Researcher: What is the target, and where does the binder sit?

Modeller: It is ORF19 from Nitrosopumilaceae spindle-shaped virus, possibly just one domain of it. A nanobody sits on a mostly helical surface that mixes nonpolar and charged side chains. The structures and binding changes all come from computation, with no measurement to confirm them.

Researcher: Here are the sequences, with the nanobody numbered sequentially along its chain.

Target: MAKRGLDIMSLIVHLLNQISQYEVGNIDKLPTVKEYKKLFNSLDFDEIDNFLRGCESHISSVQKTEHLVESQKKDICHNVLVLYKMAKPIATKKMKSRLMGDLKQ

Starting nanobody: QVQLVESGGGLVQAGGSLRLSCAASGSTDSISFMGWYRQAPGKERELVAAISYSGTVIYYADSVKGRFTISRDNAKNTVYLQMNSLKPEDTAVYYCAALTRTSTPLYWGQGTQVTVSS

Structure prediction before any mutation:
């Protein structure tokens, strides 16, 4: 899923599209929380850091989009924040693990 | 190759504040995250706070949560540690460190002394 050649913004867009397709009834099921966490754990630190940054940038972009009504902006940002909140603790653990491990050298 | 230079240490009364700076130079584009460690006399060096290159991933040791704030200015390649409500037990040499994407060992600064008097 998170291949080296896959740009992180493309991953964000893919995950949001899955949510959108579920909301309109085109797919029956979303990944579970456990499945999302498995995806995020498979990313290296720079990839998950870029994912979090990309989520923040996307929220900013949505807020500035004058073609969307406020309820649409709220729904999109909520979905981004759900993904963000799952990924951020994982990124923190990865960073801490490297910094604590390297200290013992 | 990365060089780190700390500044901002000094002597301060308990309850006071200091702001440490760590300026990075050299191959700074390769840095994944930076952090502050501290070492008091007779004690092991400990991780105090860390921040990712993007600034979105931040860690604090329990002993400093709510009192210290780490931040980053990528235009200046500088990381800051704002230390508020300082206690005598915060007395230590504070070291800046950086980890690059490709490097296993941390790059270290020279350290800056922080002394908190009661």
């Amino acid at each position: 899923m998170a291949k080296r050649g896959l740009d992180i913004m493309s991953l964000i867009v893919h995950l949001l599209n899955q949510i959108s397709q579920y909301e309109v009834g085109n797919i029956d099921k979303l990944p579970t929380v456990k499945e999302y966490k498995k995806l995020f754990n498979s990313l290296d630190f720079d990839e998950i850091d870029n994912f979090l940054r990309g989520c923040e940038s996307h929220i900013s972009s949505v807020q500035k989009t004058e073609h969307l009504v406020e309820s649409q902006k709220k729904d999109i940002c909520h979905n981004v924040l759900v993904l963000y909140k799952m990924a951020k603790p994982i990124a923190t653990k990865k960073m801490k693990s490297r910094l604590m491990g390297d200290l013992k050298q | 190759q990365v060089q780190l230079v700390e500044s901002g240490g000094g002597l301060v009364q308990a309850g006071g504040s200091l702001r440490l700076s760590c300026a990075a130079s050299g191959s700074t584009d390769s840095i994944s995250f930076m952090g502050w460690y501290r070492q008091a006399p007779g004690k092991e060096r400990e991780l105090v706070a860390a921040i990712s290159y993007s600034g979105t991933v931040i860690y604090y040791a329990d002993s400093v949560k709510g009192r210290f704030t780490i931040s980053r200015d990528n235009a200046k390649n500088t990381v800051y540690l704002q230390m508020n409500s300082l206690k005598p037990e915060d007395t230590a040499v504070y070291y800046c460190a950086a980890l690059t994407r490709t490097s296993t060992p941390l790059y270290w600064g020279q350290g800056t002394q922080v002394t908190v008097s009661s």

What does Ser54Val do in the nanobody's CDR2? The serine hydrogen-bonds to target Asp49 through side chain and backbone, and rests against Arg53.

Modeller: Predicted binding is weaker, and the design has no reliable pose. Valine lacks a hydroxyl to offer the aspartate, which probably explains the loss.

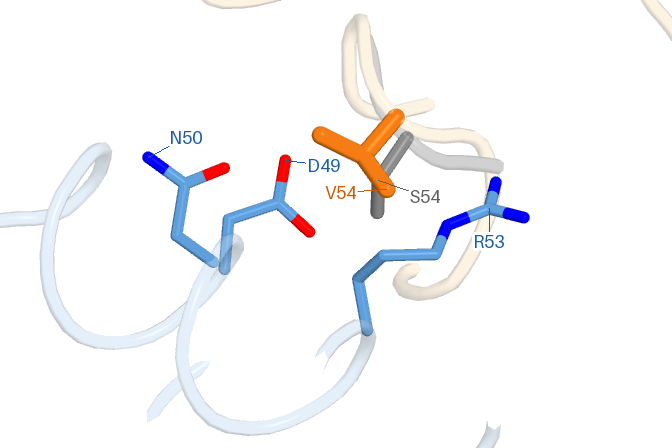
Ser54Val near target Asp49, Asn50 and Arg53, with the old side chain gray, the new one orange and target residues blue. These views use one predicted model apiece and draw its polar contacts as dashes; the text counts only contacts that most of the models share.

Researcher: And Ser52Gly? This CDR2 serine touches target Phe45 and also hydrogen-bonds to Asp49.

Modeller: It is predicted to be tolerated, with no real gain. Glycine only grazes target Phe45, Asp49 and Met95, while binder Thr56 gains a hydrogen bond to target Glu56, perhaps compensating. Ser52 stays.

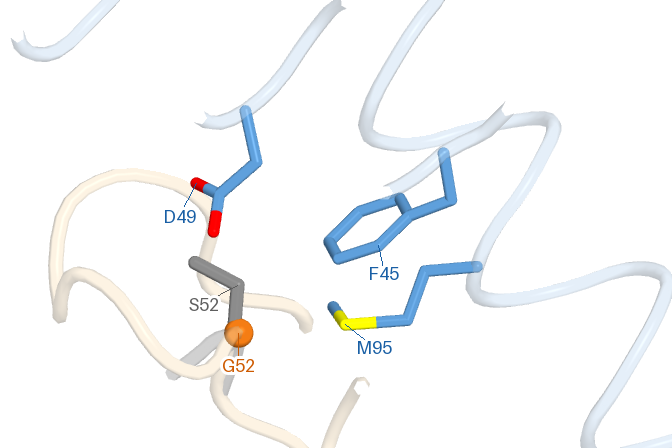
Ser52Gly beside target Phe45, Asp49 and Met95.

Researcher: In CDR3, Pro105 just brushes target Gln105. How does Pro105Ile fare?

Modeller: The modelled interaction is essentially unchanged. Isoleucine finds no lasting contact, so its nonpolar surface seems to go unused. The proline stays.

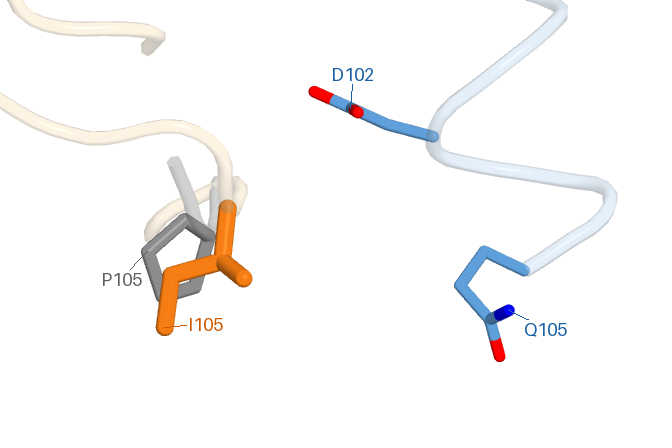
Pro105Ile with target Asp102 and Gln105.

Researcher: Val57 in CDR2 nestles among target Phe45, Ala91, Thr92 and Met95. What about Val57Thr?

Modeller: That is a predicted loss, with no dependable pose. Threonine has nearly valine's shape, so the likely cost is putting a hydroxyl into a largely nonpolar pocket.

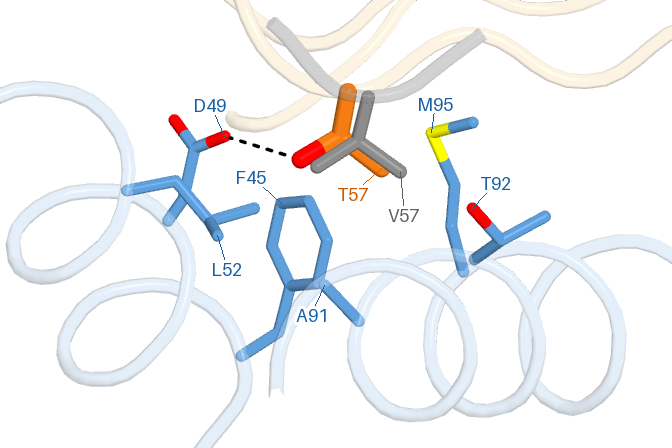
Val57Thr among target Phe45, Ala91, Thr92 and Met95.

Researcher: And Val57Ser, in the same pocket?

Modeller: It too is disfavored by the calculation, and its placement is uncertain. Serine is both polar and smaller, so it presumably leaves the pocket underfilled. Val57 stays.

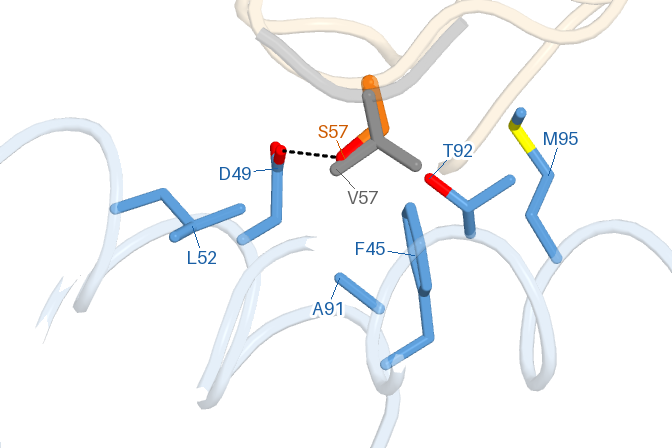
Val57Ser facing target Phe45, Ala91, Thr92 and Met95.

Researcher: Next door, Thr56 hydrogen-bonds to target Asp49 and, through its backbone, to Lys88. What happens with Thr56Ile?

Modeller: There is a large predicted gain, making this the best design so far. Isoleucine gives up those bonds and lies against target Leu52, Arg53, Glu56, Tyr84 and Lys88. Even charged residues have nonpolar carbon stems, and covering these along with the leucine and tyrosine probably outweighs bonds that water could also supply.

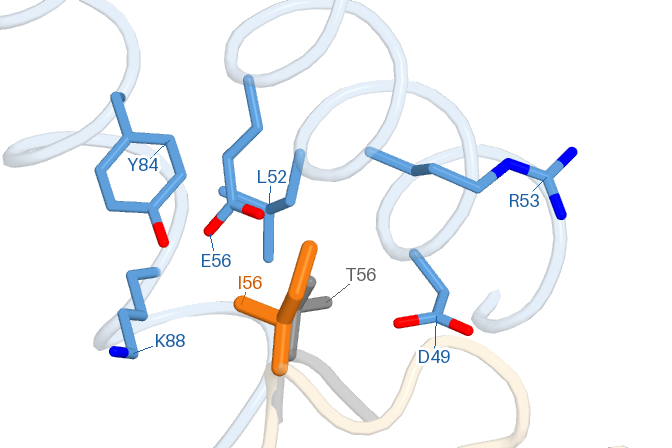
Thr56Ile with target Asp49, Leu52, Arg53, Glu56, Tyr84 and Lys88.

Researcher: With Ile56 carried forward, what about Ala50Trp, Val57Trp and Leu106Arg together? Ala50 in CDR2 touches target Met95, Val57 fills its pocket, and Leu106 in CDR3 meets target Asp102.

Modeller: The modelled interaction gets much weaker, and no convincing pose emerges. Two tryptophans could well crowd the area around Met95, but no single edit can be blamed. None is kept.

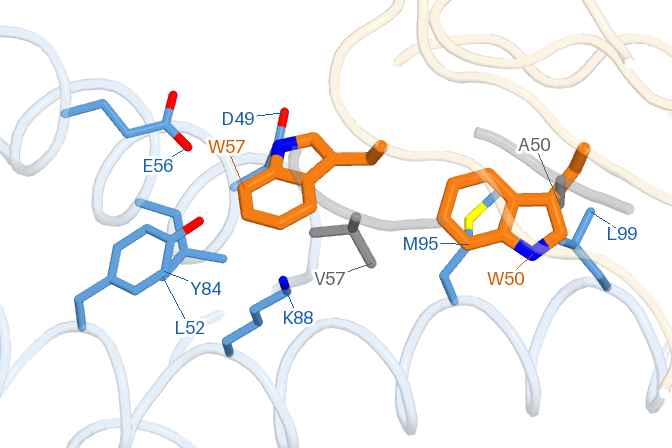
Val57Trp and Ala50Trp near target Leu52, Tyr84, Lys88, Met95 and Leu99.

Researcher: What does Ser52Ile do to the serine's place by target Phe45 and Asp49?

Modeller: It is predicted to be severely damaging, leaving no trustworthy pose, so serine remains. Since glycine also lacks the hydroxyl and is tolerated, the likelier problem is a branched side chain in too little space.

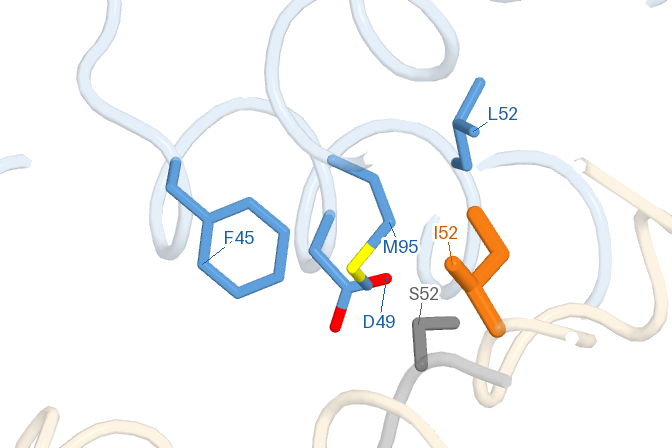
Ser52Ile next to target Phe45, Asp49, Leu52 and Met95.

Researcher: Ile56 covers target Leu52, Arg53, Glu56, Tyr84 and Lys88. How does Ile56Phe compare?

Modeller: Predicted binding is weaker. The ring still meets Arg53, Glu56 and Tyr84, and the backbone hydrogen-bonds to Lys88, but the contact with Leu52 is gone. A flat ring apparently fits this hollow less well than isoleucine, which stays.

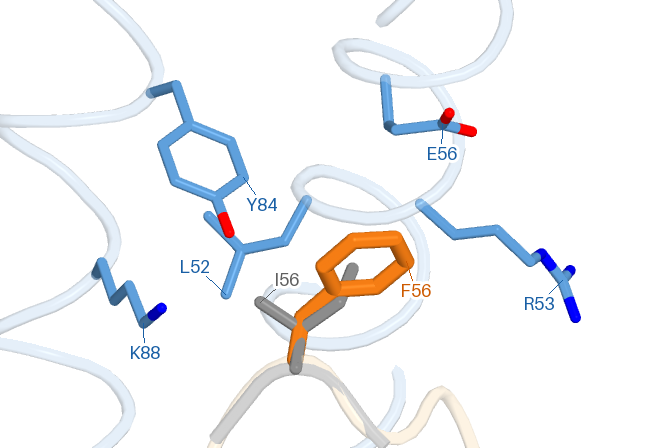
Ile56Phe against target Leu52, Arg53, Glu56, Tyr84 and Lys88.

Researcher: Phe33 in CDR1 lies against target Phe45, Met95, Arg98 and Leu99. What about Phe33Leu?

Modeller: The calculation shows little difference. Leucine keeps those contacts except Arg98, and binder Tyr37 stops pressing against target Leu99. The aromatic ring seems dispensable, though this edit is not carried forward.

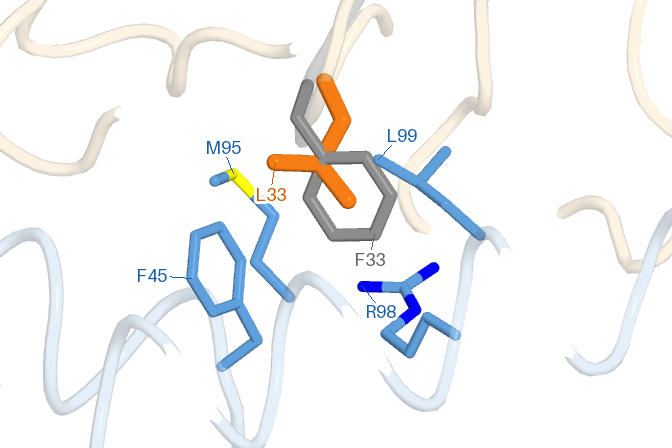
Phe33Leu with target Phe45, Met95, Arg98 and Leu99.

Researcher: And Val57Tyr, where valine meets target Phe45, Ala91, Thr92 and Met95?

Modeller: That gives a large predicted loss and no reliable pose. Tyrosine is probably too big for the pocket, so valine stays.

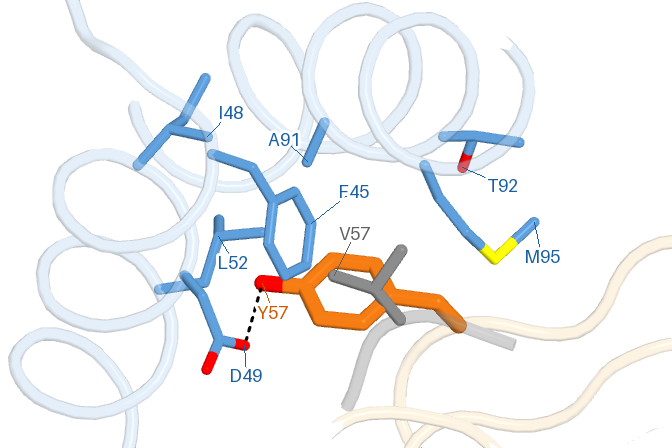
Val57Tyr near target Phe45, Ile48, Ala91, Thr92 and Met95.

Researcher: Tyr53 in CDR2 only skims target Asp49 and Arg53. What does Tyr53Ser change?

Modeller: Predicted binding holds about level. Serine keeps just a faint touch with Asp49, suggesting the ring contributes little. The best design so far keeps its tyrosine.

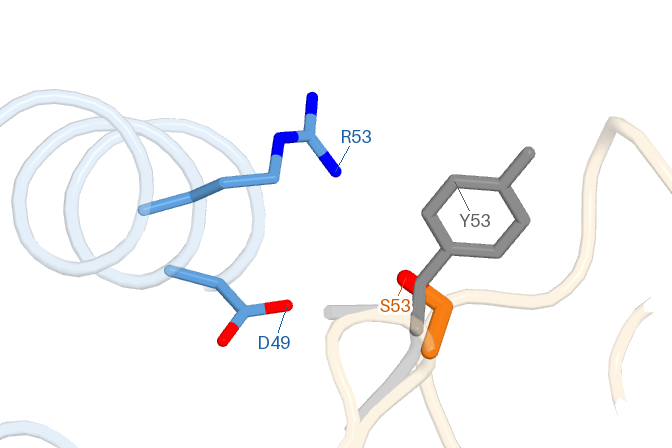
Tyr53Ser beside target Asp49 and Arg53.

Researcher: How about Leu106Lys, where the leucine rests on target Asp102?

Modeller: It is favored by the calculation and becomes the best design so far. Lysine touches target Asp102 and Leu99 and hydrogen-bonds to the latter's backbone. Elsewhere in CDR3, the Thr100 backbone gains a hydrogen bond to target Arg98, and Arg101 a salt bridge to target Asp44. A positive charge plausibly suits this acidic neighbor and helps the loop settle.

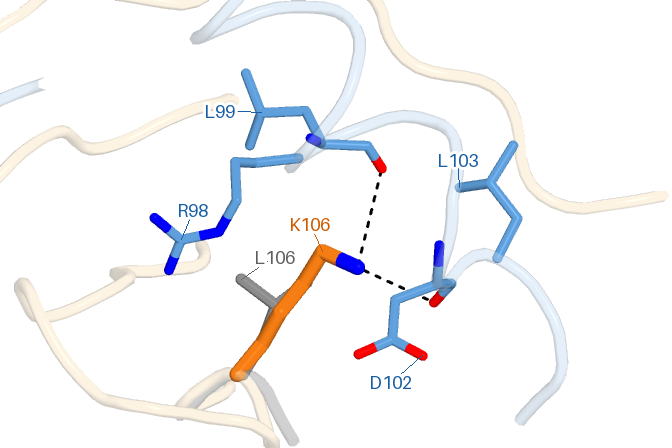
Leu106Lys with target Arg98, Leu99, Asp102 and Leu103.

Researcher: With Lys106 in place, what about Thr104Asn? That CDR3 threonine has no persistent target contact.

Modeller: It is predicted to be neutral and is not kept. Asparagine makes no steady contact either, presumably facing solvent in this design.

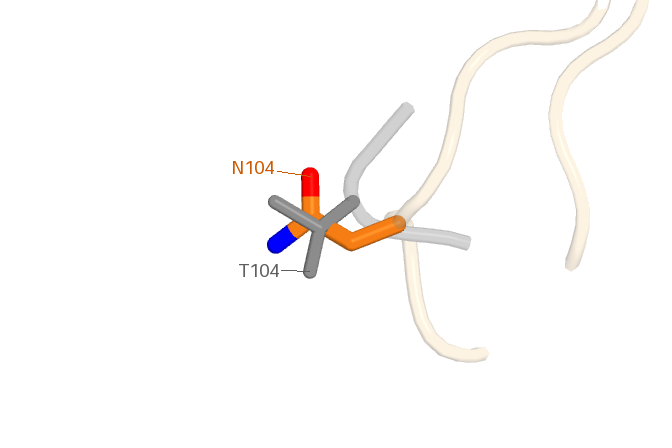
Thr104Asn, with no target residue close enough to be drawn.

Researcher: What of Ser32Thr, Ile51Leu and Val57Thr together? Ser32 in CDR1 hydrogen-bonds to target Asp46, Ile51 in CDR2 grazes Met95, and Val57 occupies its pocket.

Modeller: Predicted binding is much weaker, and all are dropped. Thr32 trades the Asp46 bond for contact with target Phe45, while Leu51 and Thr57 keep their predecessors' neighbors. The Ile56 backbone gains a bond to target Lys88, but Ser52 and the Ser54 backbone lose theirs to Asp49, and Tyr37 no longer presses on target Leu99. Val57Thr is disfavored alone and probably contributes, but the others' shares are unknown.

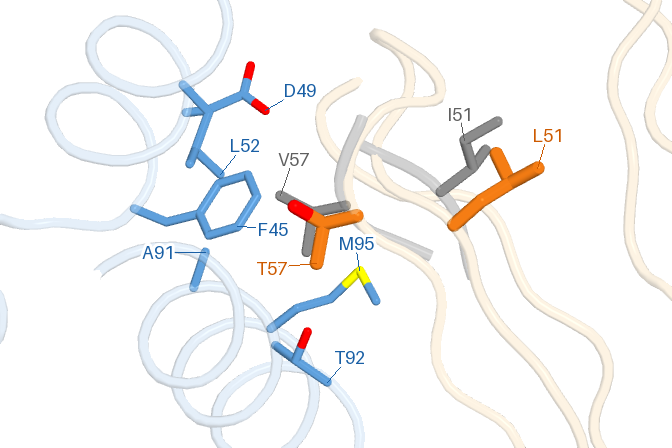
Val57Thr and Ile51Leu near target Phe45, Asp49, Ala91, Thr92 and Met95.

Researcher: And Phe33Ala, Ser54Thr and Thr104Asn together? Phe33 covers target Phe45, Met95, Arg98 and Leu99, Ser54 engages Asp49 and Arg53, and Thr104 has no steady partner.

Modeller: The modelled interaction gets stronger, so this is now the best design so far. Ala33 touches only Met95. Thr54 keeps a side-chain hydrogen bond to Asp49 and leans on it and Arg53, while Asn104 now touches and hydrogen-bonds to Arg98. Binder Ser32 reaches target Phe45 and Pro105 reaches target Leu99, though Ile56 loses Lys88. Removing the ring may let CDR3 approach, which would explain why Asn104 finds a partner only here. Still, the credit belongs to the combination.

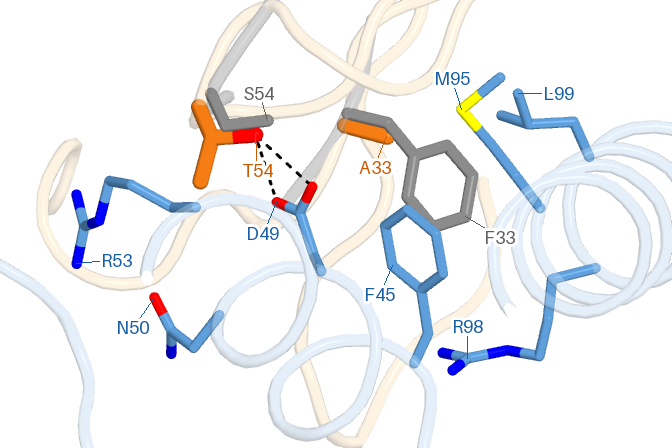
Phe33Ala and Ser54Thr with target Phe45, Asp49, Arg53, Met95, Arg98 and Leu99.

Researcher: On that design, what does Val57Lys do in the pocket of target Phe45, Ala91, Thr92 and Met95?

Modeller: It is strongly disfavored by the calculation, with no credible pose. Burying a long, charged side chain among mostly nonpolar neighbors is probably too costly, and valine remains.

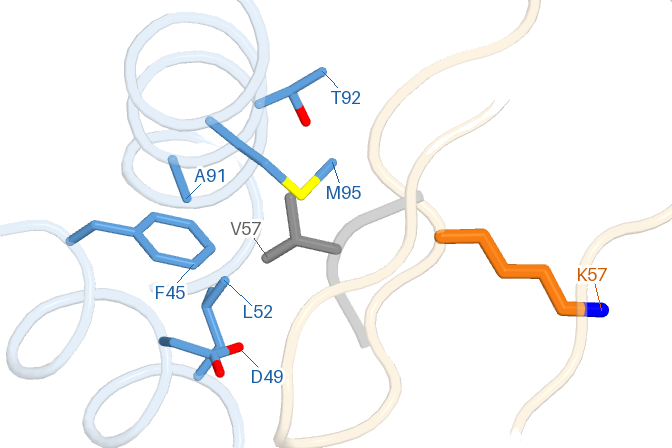
Val57Lys laid onto the earlier design's pose, near target Phe45, Ala91, Thr92 and Met95.

Researcher: Tyr59 in CDR2 lies along target Lys96. What about Tyr59Asp?

Modeller: Predicted binding is about the same. Aspartate forms a salt bridge with Lys96 and touches Thr92, while binder Arg101 loses its bridge to target Asp44. The changes may cancel, and exposed ion pairs often add little. Tyr59 stays.

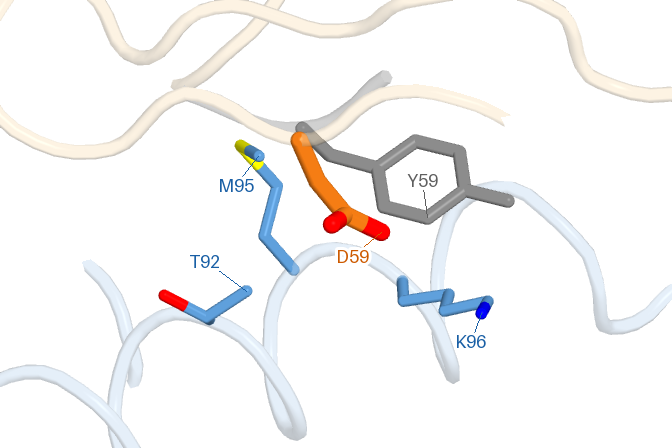
Tyr59Asp beside target Thr92, Met95 and Lys96.

Researcher: Which design is best overall?

Modeller: The one carrying Phe33Ala, Ser54Thr, Thr56Ile, Thr104Asn and Leu106Lys. Its predicted binding is much stronger than the starting nanobody's, and its interface is modelled with confidence.

Final nanobody: QVQLVESGGGLVQAGGSLRLSCAASGSTDSISAMGWYRQAPGKERELVAAISYTGIVIYYADSVKGRFTISRDNAKNTVYLQMNSLKPEDTAVYYCAALTRTSNPKYWGQGTQVTVSS

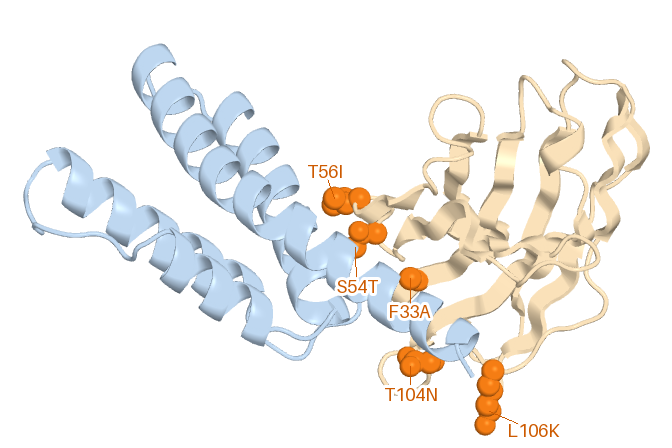
The whole final complex, with the target pale blue, the binder pale orange and side chains that differ from the start as orange spheres.

Researcher: So what does this target want from a binder?

Modeller: The predictions favor a closely fitted CDR2. Binder position 57 wants a compact nonpolar side chain, valine being the best tried, against target Phe45, Ala91, Thr92 and Met95. Position 56 prefers isoleucine to threonine or phenylalanine for the patch around target Leu52 and Tyr84. Near target Asp49, position 52 should stay small and position 54 should keep a hydroxyl.

In CDR3, the calculations favor lysine over leucine at 106, although it is not among the final model's main contacts. In that model, binder Arg101 pairs with target Asp44 and Asp46, and Asn104 bonds to target Arg98, an arrangement reached together with Ala33 and Thr54. Framework Tyr37, Arg45 and Leu47 cover target Leu99, Met100 and Leu103, but no edit tests them. Binder positions 53, 59 and 105 accept the substitutions tried without predicted benefit. The things to avoid, by these predictions, are bulk at 52, losing the hydroxyl at 54, and polar, charged or large side chains at 57.